# Reshaping a nanobody interface with CyaY

The starting design is a nanobody (VHH) modelled against a helix and its flanking loops on CyaY, an iron-sulfur cluster assembly protein from Rhodocyclales. All structures and outcomes here are predictions, not experimental results.

Target: MEENEFNGLAEKVLAEIEAGLERSGADLDFELGAGGVLEVEFADGAKMVINRHAASREIWVAARSGGFHFRHDGSAWRDTRDGAELFAKLEALVSAQVGEPVTLR

Starting nanobody: EVQLVESGGGLVQAGESLRLSCAASGSISGILLMGWYRQPPGKQREGVAAITAEGLKVYAESVKGRFAISKANAKNTVYLQMNSLRPEDTAVYYCKVVDLSGGYWGQGTQVTVSS

In silico complex, binder last:
């Protein structure tokens, strides 16, 4: 995958995640900063950081439970370790951290 | 394709209990989260309870202490025990299952609580 194609896909999905967080109404704060770094802060002060890693063509998620890496397979972003779709993994992680059910899509 | 079948809804009086169940069938690839959402009359859908693959249970504040979520992994089934029901619990209750491929919604089951 060329870097420009990766950047376009990454920018789109980060915007989609931001929109999903906004719609969720969950007790959390978030900001999509310059350079495409999405920071999420939970009510207990814990943070989740979602960013792009252009060298590997991956989206990286740093959460309390660990680091997750996602690569685009042509149709969806998939966890490089277990194959989980990005929003499926994020919904599970965010729900666990918030302490309430959260849906992002 | 995954199919979700909810059951257990109905009409009850305030203070009574109901138990919802949701059975998932089809090509399920590693469940990450199962849960219940509800849509009260004239309102948007809201989260009620969810259980992770590891067994962590989370609840909306409005139902804590009254509702209990559980699952039967061998049957890909999630349950919601709803105790001490109140009129404001009246809603269509939807099951949601999140597996490795994404999220799936049930068709909904009506719960009506009269005073």

Numbering is sequential along each chain, and residues belong to the nanobody unless marked as the target's.

Leu32 and Val98 rest on target Ala88 in the helix, and Leu56 meets target Ala96. Lys96 forms a salt bridge with target Glu91. Leu100 holds the loop before the helix, while Tyr37, Ala50, Val58 and Tyr59 line the stretch after it, target Gly99 to Thr103. Each variant is made from, and compared with, the best design so far.

## 1. V58S+G102P

V58S+G102P ranks far worse. Val58 in CDR2 lies against target Gly99, Glu100 and Pro101, while Gly102 in CDR3 only grazes target Ala88. The variant has no reliable pose. Lost nonpolar packing or a backbone constrained by proline could be responsible.

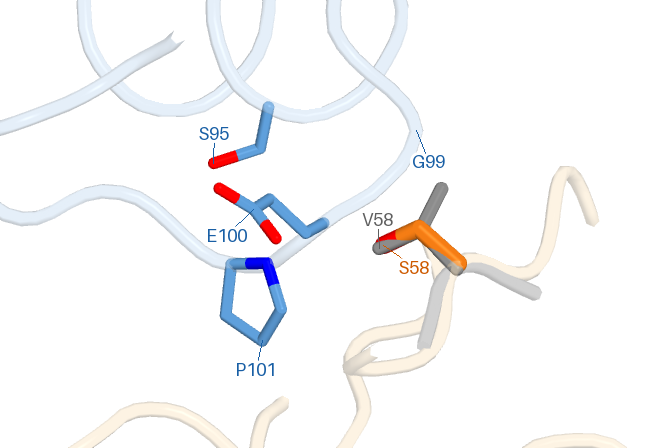
V58S beside target Gly99, Glu100 and Pro101, with the old side chain gray, the new one orange and target residues blue. Throughout, dashed lines are the polar contacts of just the one model drawn; the description keeps to bonds found in a majority of the models.

## 2. L100W+G102W

L100W+G102W brings a large predicted loss. Trp100 keeps leucine's contact with target Ala84 and its backbone hydrogen bond to target Glu85, and Trp102 reaches target Arg105. These contacts do not explain the loss, though two bulky rings may strain CDR3.

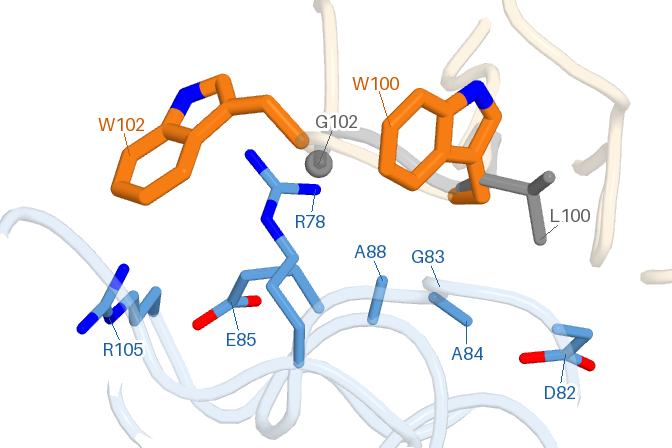
L100W+G102W with target Ala84, Glu85, Ala88 and Arg105.

## 3. K96L

The calculation strongly disfavors K96L. Lys96 in CDR3 pairs with the carboxylate of target Glu91 and hydrogen-bonds to target Thr103. Leucine can do neither, and the nanobody is no longer placed with confidence, suggesting that these polar links anchor it.

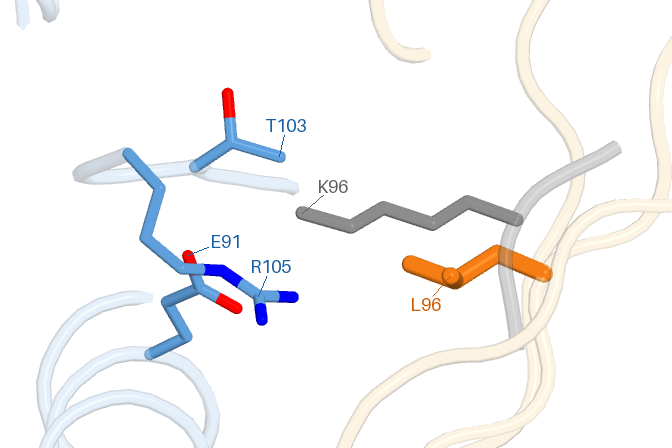
K96L near target Glu91, Thr103 and Arg105.

## 4. L33A+Y59F

With L33A+Y59F, the modelled interface deteriorates sharply. Leu33 in CDR1 brushes target Glu91, Ala92 and Ser95, and Tyr59 bonds to target Gly99 backbone to backbone. No dependable pose remains. Phenylalanine could still make that bond, which casts suspicion on the shortened residue 33 without proving it responsible.

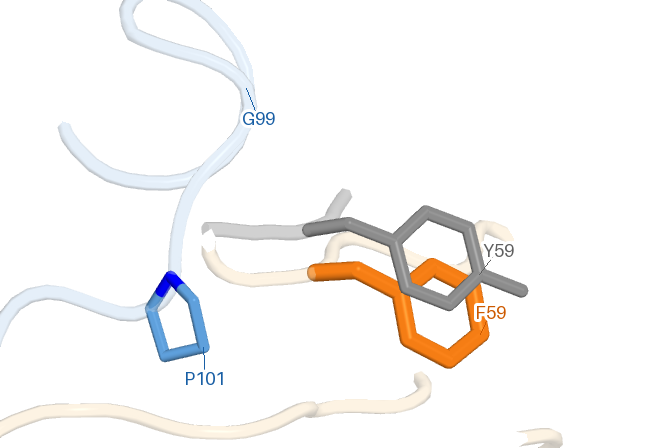
Y59F beside target Gly99 and Pro101.

## 5. L33F

L33F ranks worse. Phenylalanine turns leucine's light contact with target Glu91 and Ala92 into firmer packing, so the contacts alone do not account for the loss. A rigid ring may fit less comfortably against this helix.

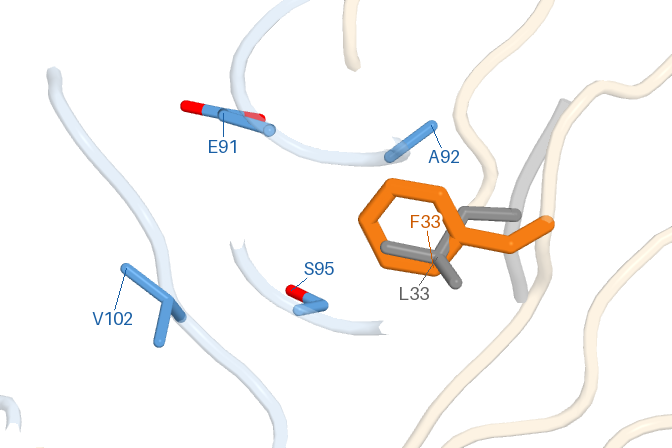
L33F with target Glu91, Ala92 and Ser95.

## 6. V58G

V58G is expected to reduce affinity greatly. Glycine removes the side chain that covers target Gly99 to Pro101, and the model finds no convincing placement. Position 58 probably needs nonpolar bulk, although glycine's flexibility may also unsettle the local backbone.

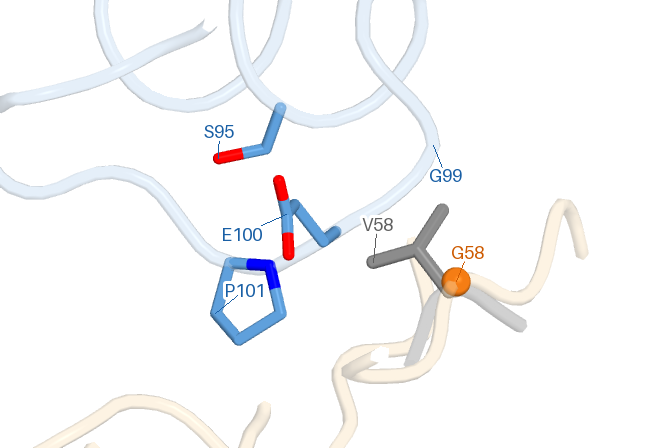
V58G facing target Gly99, Glu100 and Pro101.

## 7. L32F+L33N

A large predicted loss follows L32F+L33N. Both leucines face the helix, Leu32 against target Ala88 and Leu33 more loosely, and without them the pose becomes uncertain. The ring may crowd the helix, or the amide may lack a polar partner.

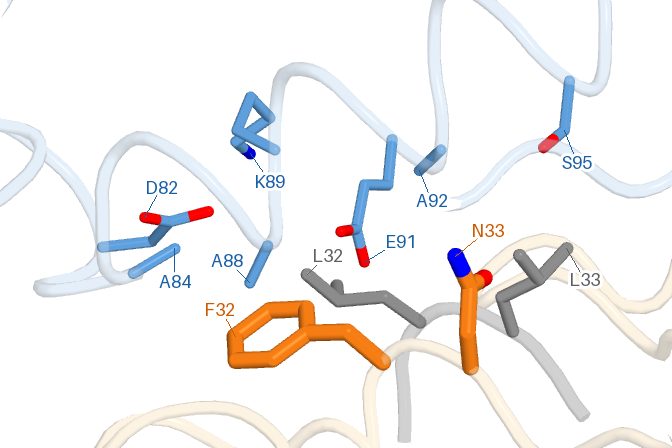
L32F+L33N near target Ala88, Lys89, Glu91 and Ala92.

## 8. Y59A+V98I

Y59A+V98I ranks about the same and is not kept. Ala59 preserves the backbone bond to target Gly99, Ile98 sits on target Ala88 as valine does, and Tyr37 gains a hydrogen bond to target Thr103. The ring at 59 appears dispensable, unless the swaps offset each other.

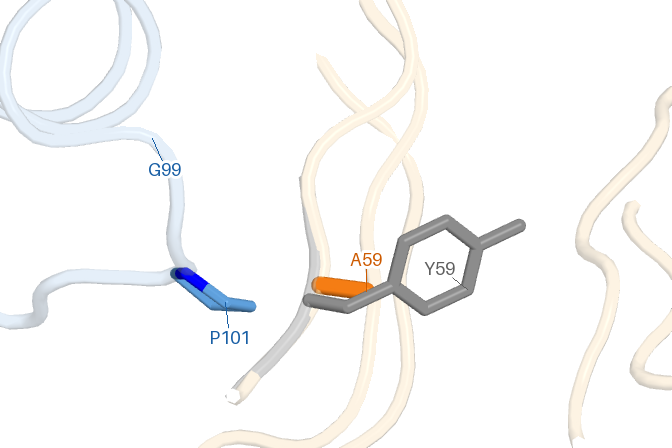
Y59A beside target Gly99 and Pro101.

## 9. G30R+V58L

G30R+V58L improves the modelled interface and becomes the best design so far. Gly30 has no stable contact, whereas Arg30 reaches from CDR1 to form a salt bridge with target Asp82. Leu58 retains target Gly99 and Glu100 but trades target Pro101 for target Ser95 and Ala96. Either the charge pair or the shifted packing could help, and this variant cannot separate them.

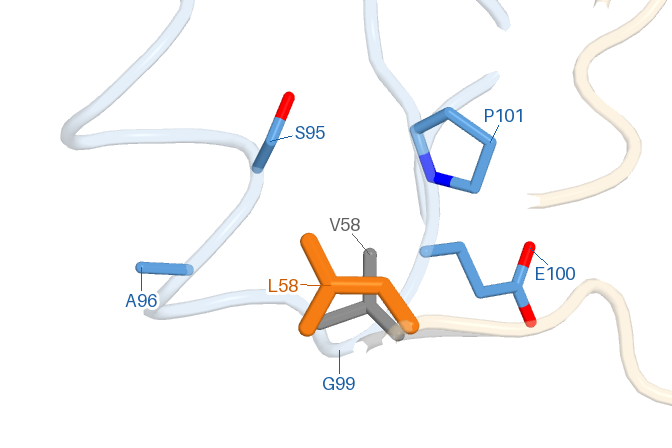
V58L among target Ser95, Ala96, Gly99, Glu100 and Pro101.

## 10. L32Y+L100F

L32Y+L100F is disfavored by the calculation. Both rings keep the leucines' contacts, with Tyr32 adding target Ala84 and Phe100 adding target Gly83. However, Tyr59 loses its backbone bond to target Gly99. Extra bulk at one end of the interface may displace the other.

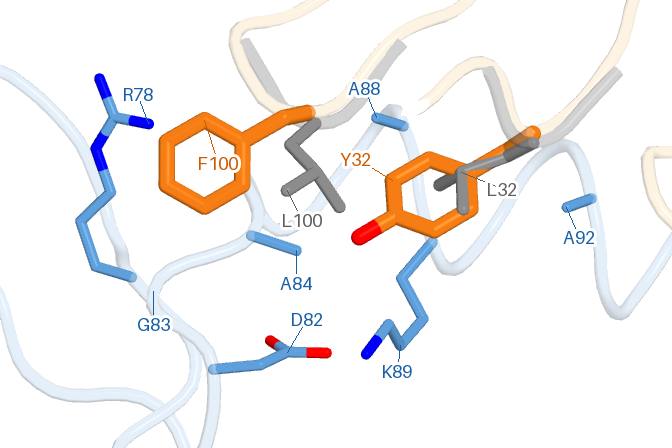
L32Y+L100F with target Gly83, Ala84 and Ala88.

## 11. A50L+L56D

A50L+L56D ranks much worse. In CDR2, Ala50 meets target Pro101 and Leu56 covers target Ala96, but the variant cannot be positioned reliably. Leucine may be too large for the first site, and aspartate would be costly to strip of water at the second.

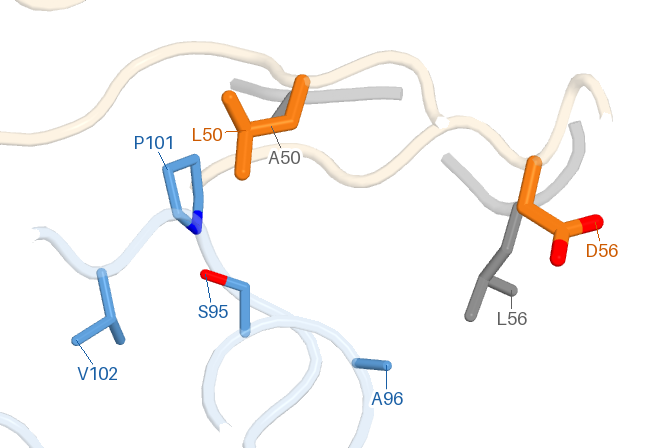
A50L+L56D near target Ala96 and Pro101.

## 12. A53G

A53G gives a predicted gain and is carried forward. Neither alanine nor glycine makes lasting contact with the target here, so contacts offer no explanation. Glycine may let CDR2 adopt a more relaxed turn.

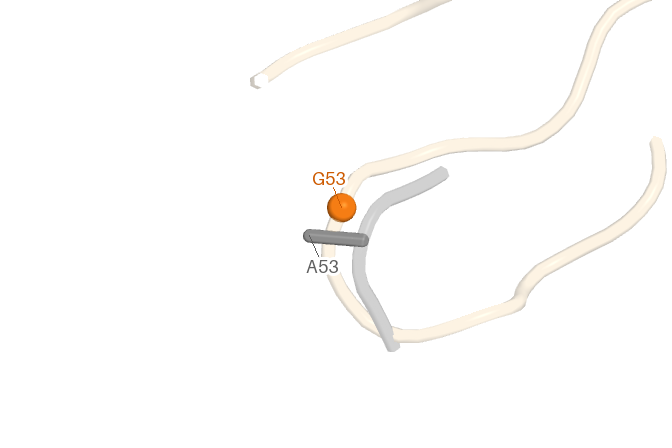
A53G, with no target residue close enough to draw.

## 13. L100H

The modelled interface deteriorates with L100H. Like leucine, histidine rests on target Ala84 and bonds through its backbone to target Arg78 and Glu85. It adds packing on target Asp82 and a hydrogen bond to that residue's backbone, but Leu56 leaves target Ala96. The new polar contact may come at the cost of fit elsewhere.

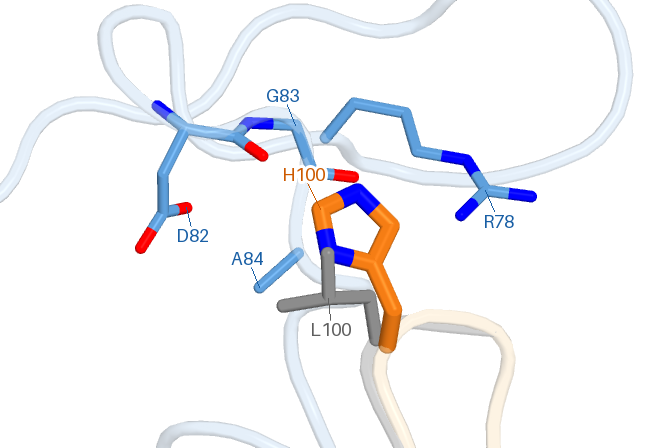
L100H with target Arg78, Asp82 and Ala84.

## 14. V98N

V98N is expected to enhance affinity and joins the best design so far. Asparagine keeps valine's packing on target Ala88 while hydrogen-bonding to that residue's backbone and to target Glu91. Nearby, Leu32 gains target Lys89, Leu33 settles on target Ala92, and Lys96 exchanges its hydrogen bond to target Thr103 for packing. The compact amide probably suits this site because polar partners lie within reach.

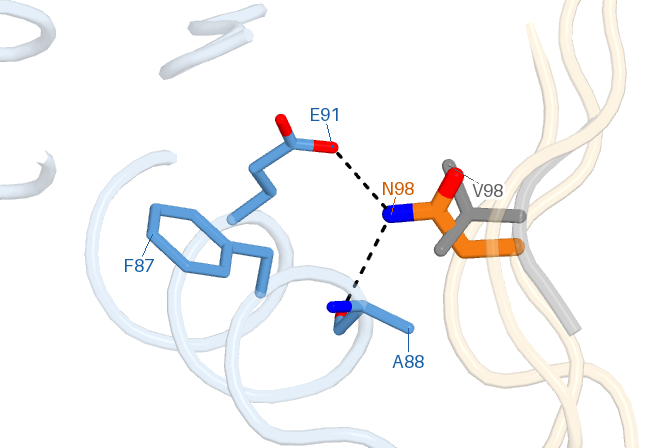
V98N facing target Phe87, Ala88 and Glu91.

## 15. S101G

S101G leaves the ranking essentially unchanged and is not adopted. Both residues hydrogen-bond to target Arg78 through their backbone, so the serine hydroxyl seems to add little.

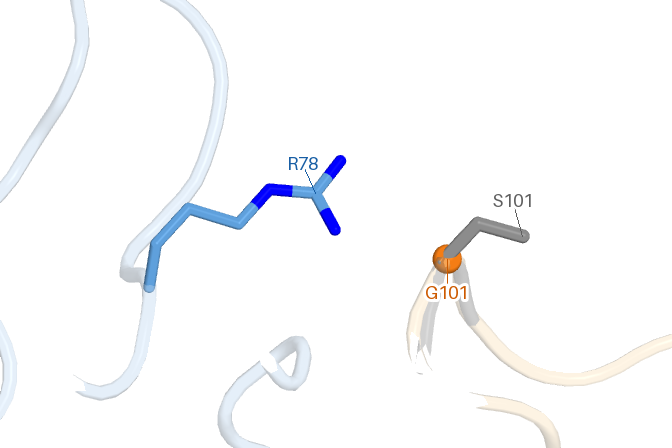
S101G beside target Arg78.

## 16. L32N+Y59F

L32N+Y59F produces a large predicted loss. Leu32 lies against target Ala88 and Lys89, whereas Asn32 merely skims target Ala84 and Ala92. Tyr59 by now makes only light contact, and Phe59 restores the backbone bond to target Gly99. Lost nonpolar packing at 32 is the likelier cause, though it is not isolated.

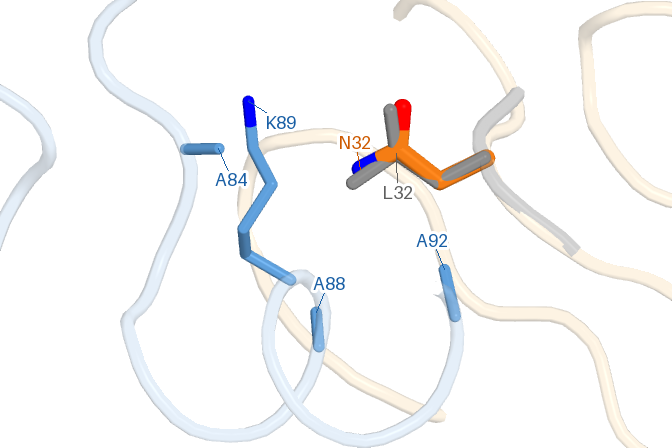
L32N near target Ala84, Ala88, Lys89 and Ala92.

## 17. L33M+L58Y

L33M+L58Y ranks worse. Met33 extends contact from target Ala92 to target Glu91 and Ser95, and Tyr58 meets the same residues as leucine. Meanwhile, Leu56 loses target Ala96, perhaps because the longer side chains hold CDR2 away from the helix.

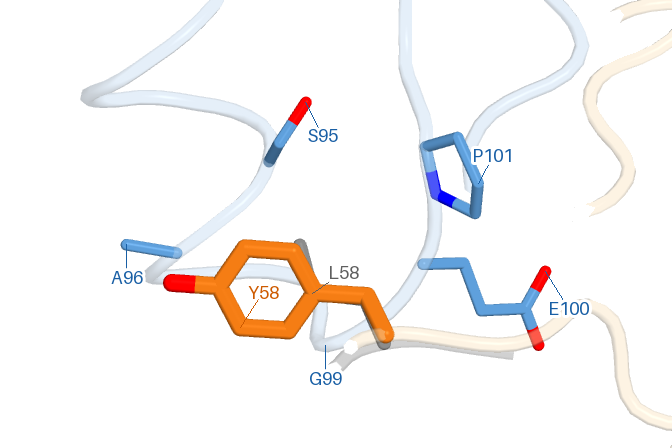
L58Y with target Ser95, Ala96, Gly99 and Glu100.

## 18. L58V

L58V is about neutral in the calculation, so leucine stays. Valine gives up target Ser95 and Ala96 and recovers target Pro101, while Leu33 gains target Glu91 and Tyr59 regains its backbone bond to target Gly99. This reversal suggests that G30R supplied most of the predicted gain in variant 9, although the background has since changed.

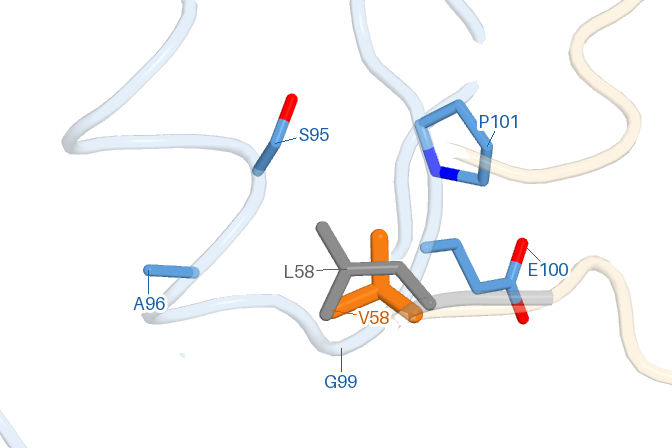
L58V among target Ser95, Ala96, Gly99, Glu100 and Pro101.

## The final design

The best design overall carries G30R+A53G+V58L+V98N. It ranks far better than the start and has a confidently predicted interface, although like charges remain close at two places: Arg30 near target Lys89, and Glu61 near target Glu100.

Final nanobody: EVQLVESGGGLVQAGESLRLSCAASGSISRILLMGWYRQPPGKQREGVAAITGEGLKLYAESVKGRFAISKANAKNTVYLQMNSLRPEDTAVYYCKVNDLSGGYWGQGTQVTVSS

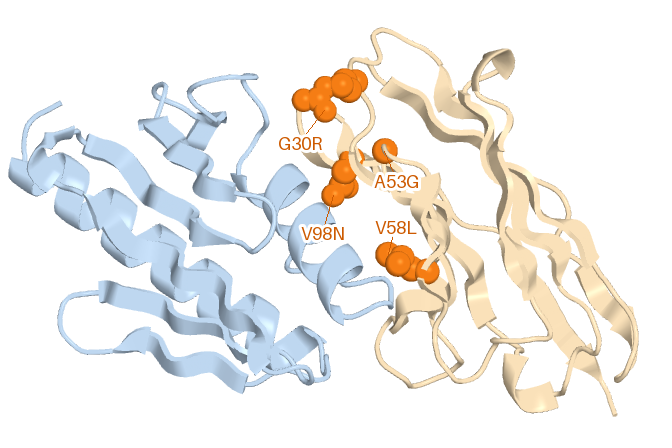
The final complex, with the target pale blue, the nanobody pale orange and side chains that differ from the start as orange spheres.

## What this target wants from a binder

The predictions favor polar groups with specific partners: a positive charge at 96 for target Glu91, a small amide at 98 for target Ala88 and Glu91, and probably arginine at 30 for target Asp82. They also favor glycine at 53, away from direct contact.

Around these, the calculation prefers moderate aliphatic side chains: leucine at 32, 33 and 100, and leucine or valine at 58. Ala50 and Leu56, changed only together, are best retained. Tyr37 and Trp105 pack against target Thr103 but are untested. Positions 59 and 101 bond through the backbone and appear tolerant of smaller side chains.

The predictions argue against removing the charge at 96, stripping the side chain from 58, or placing aromatic or polar residues at the leucine sites, though much of that last evidence comes from paired swaps. On this surface, added contact from a larger side chain often accompanies a lost contact elsewhere and a worse ranking.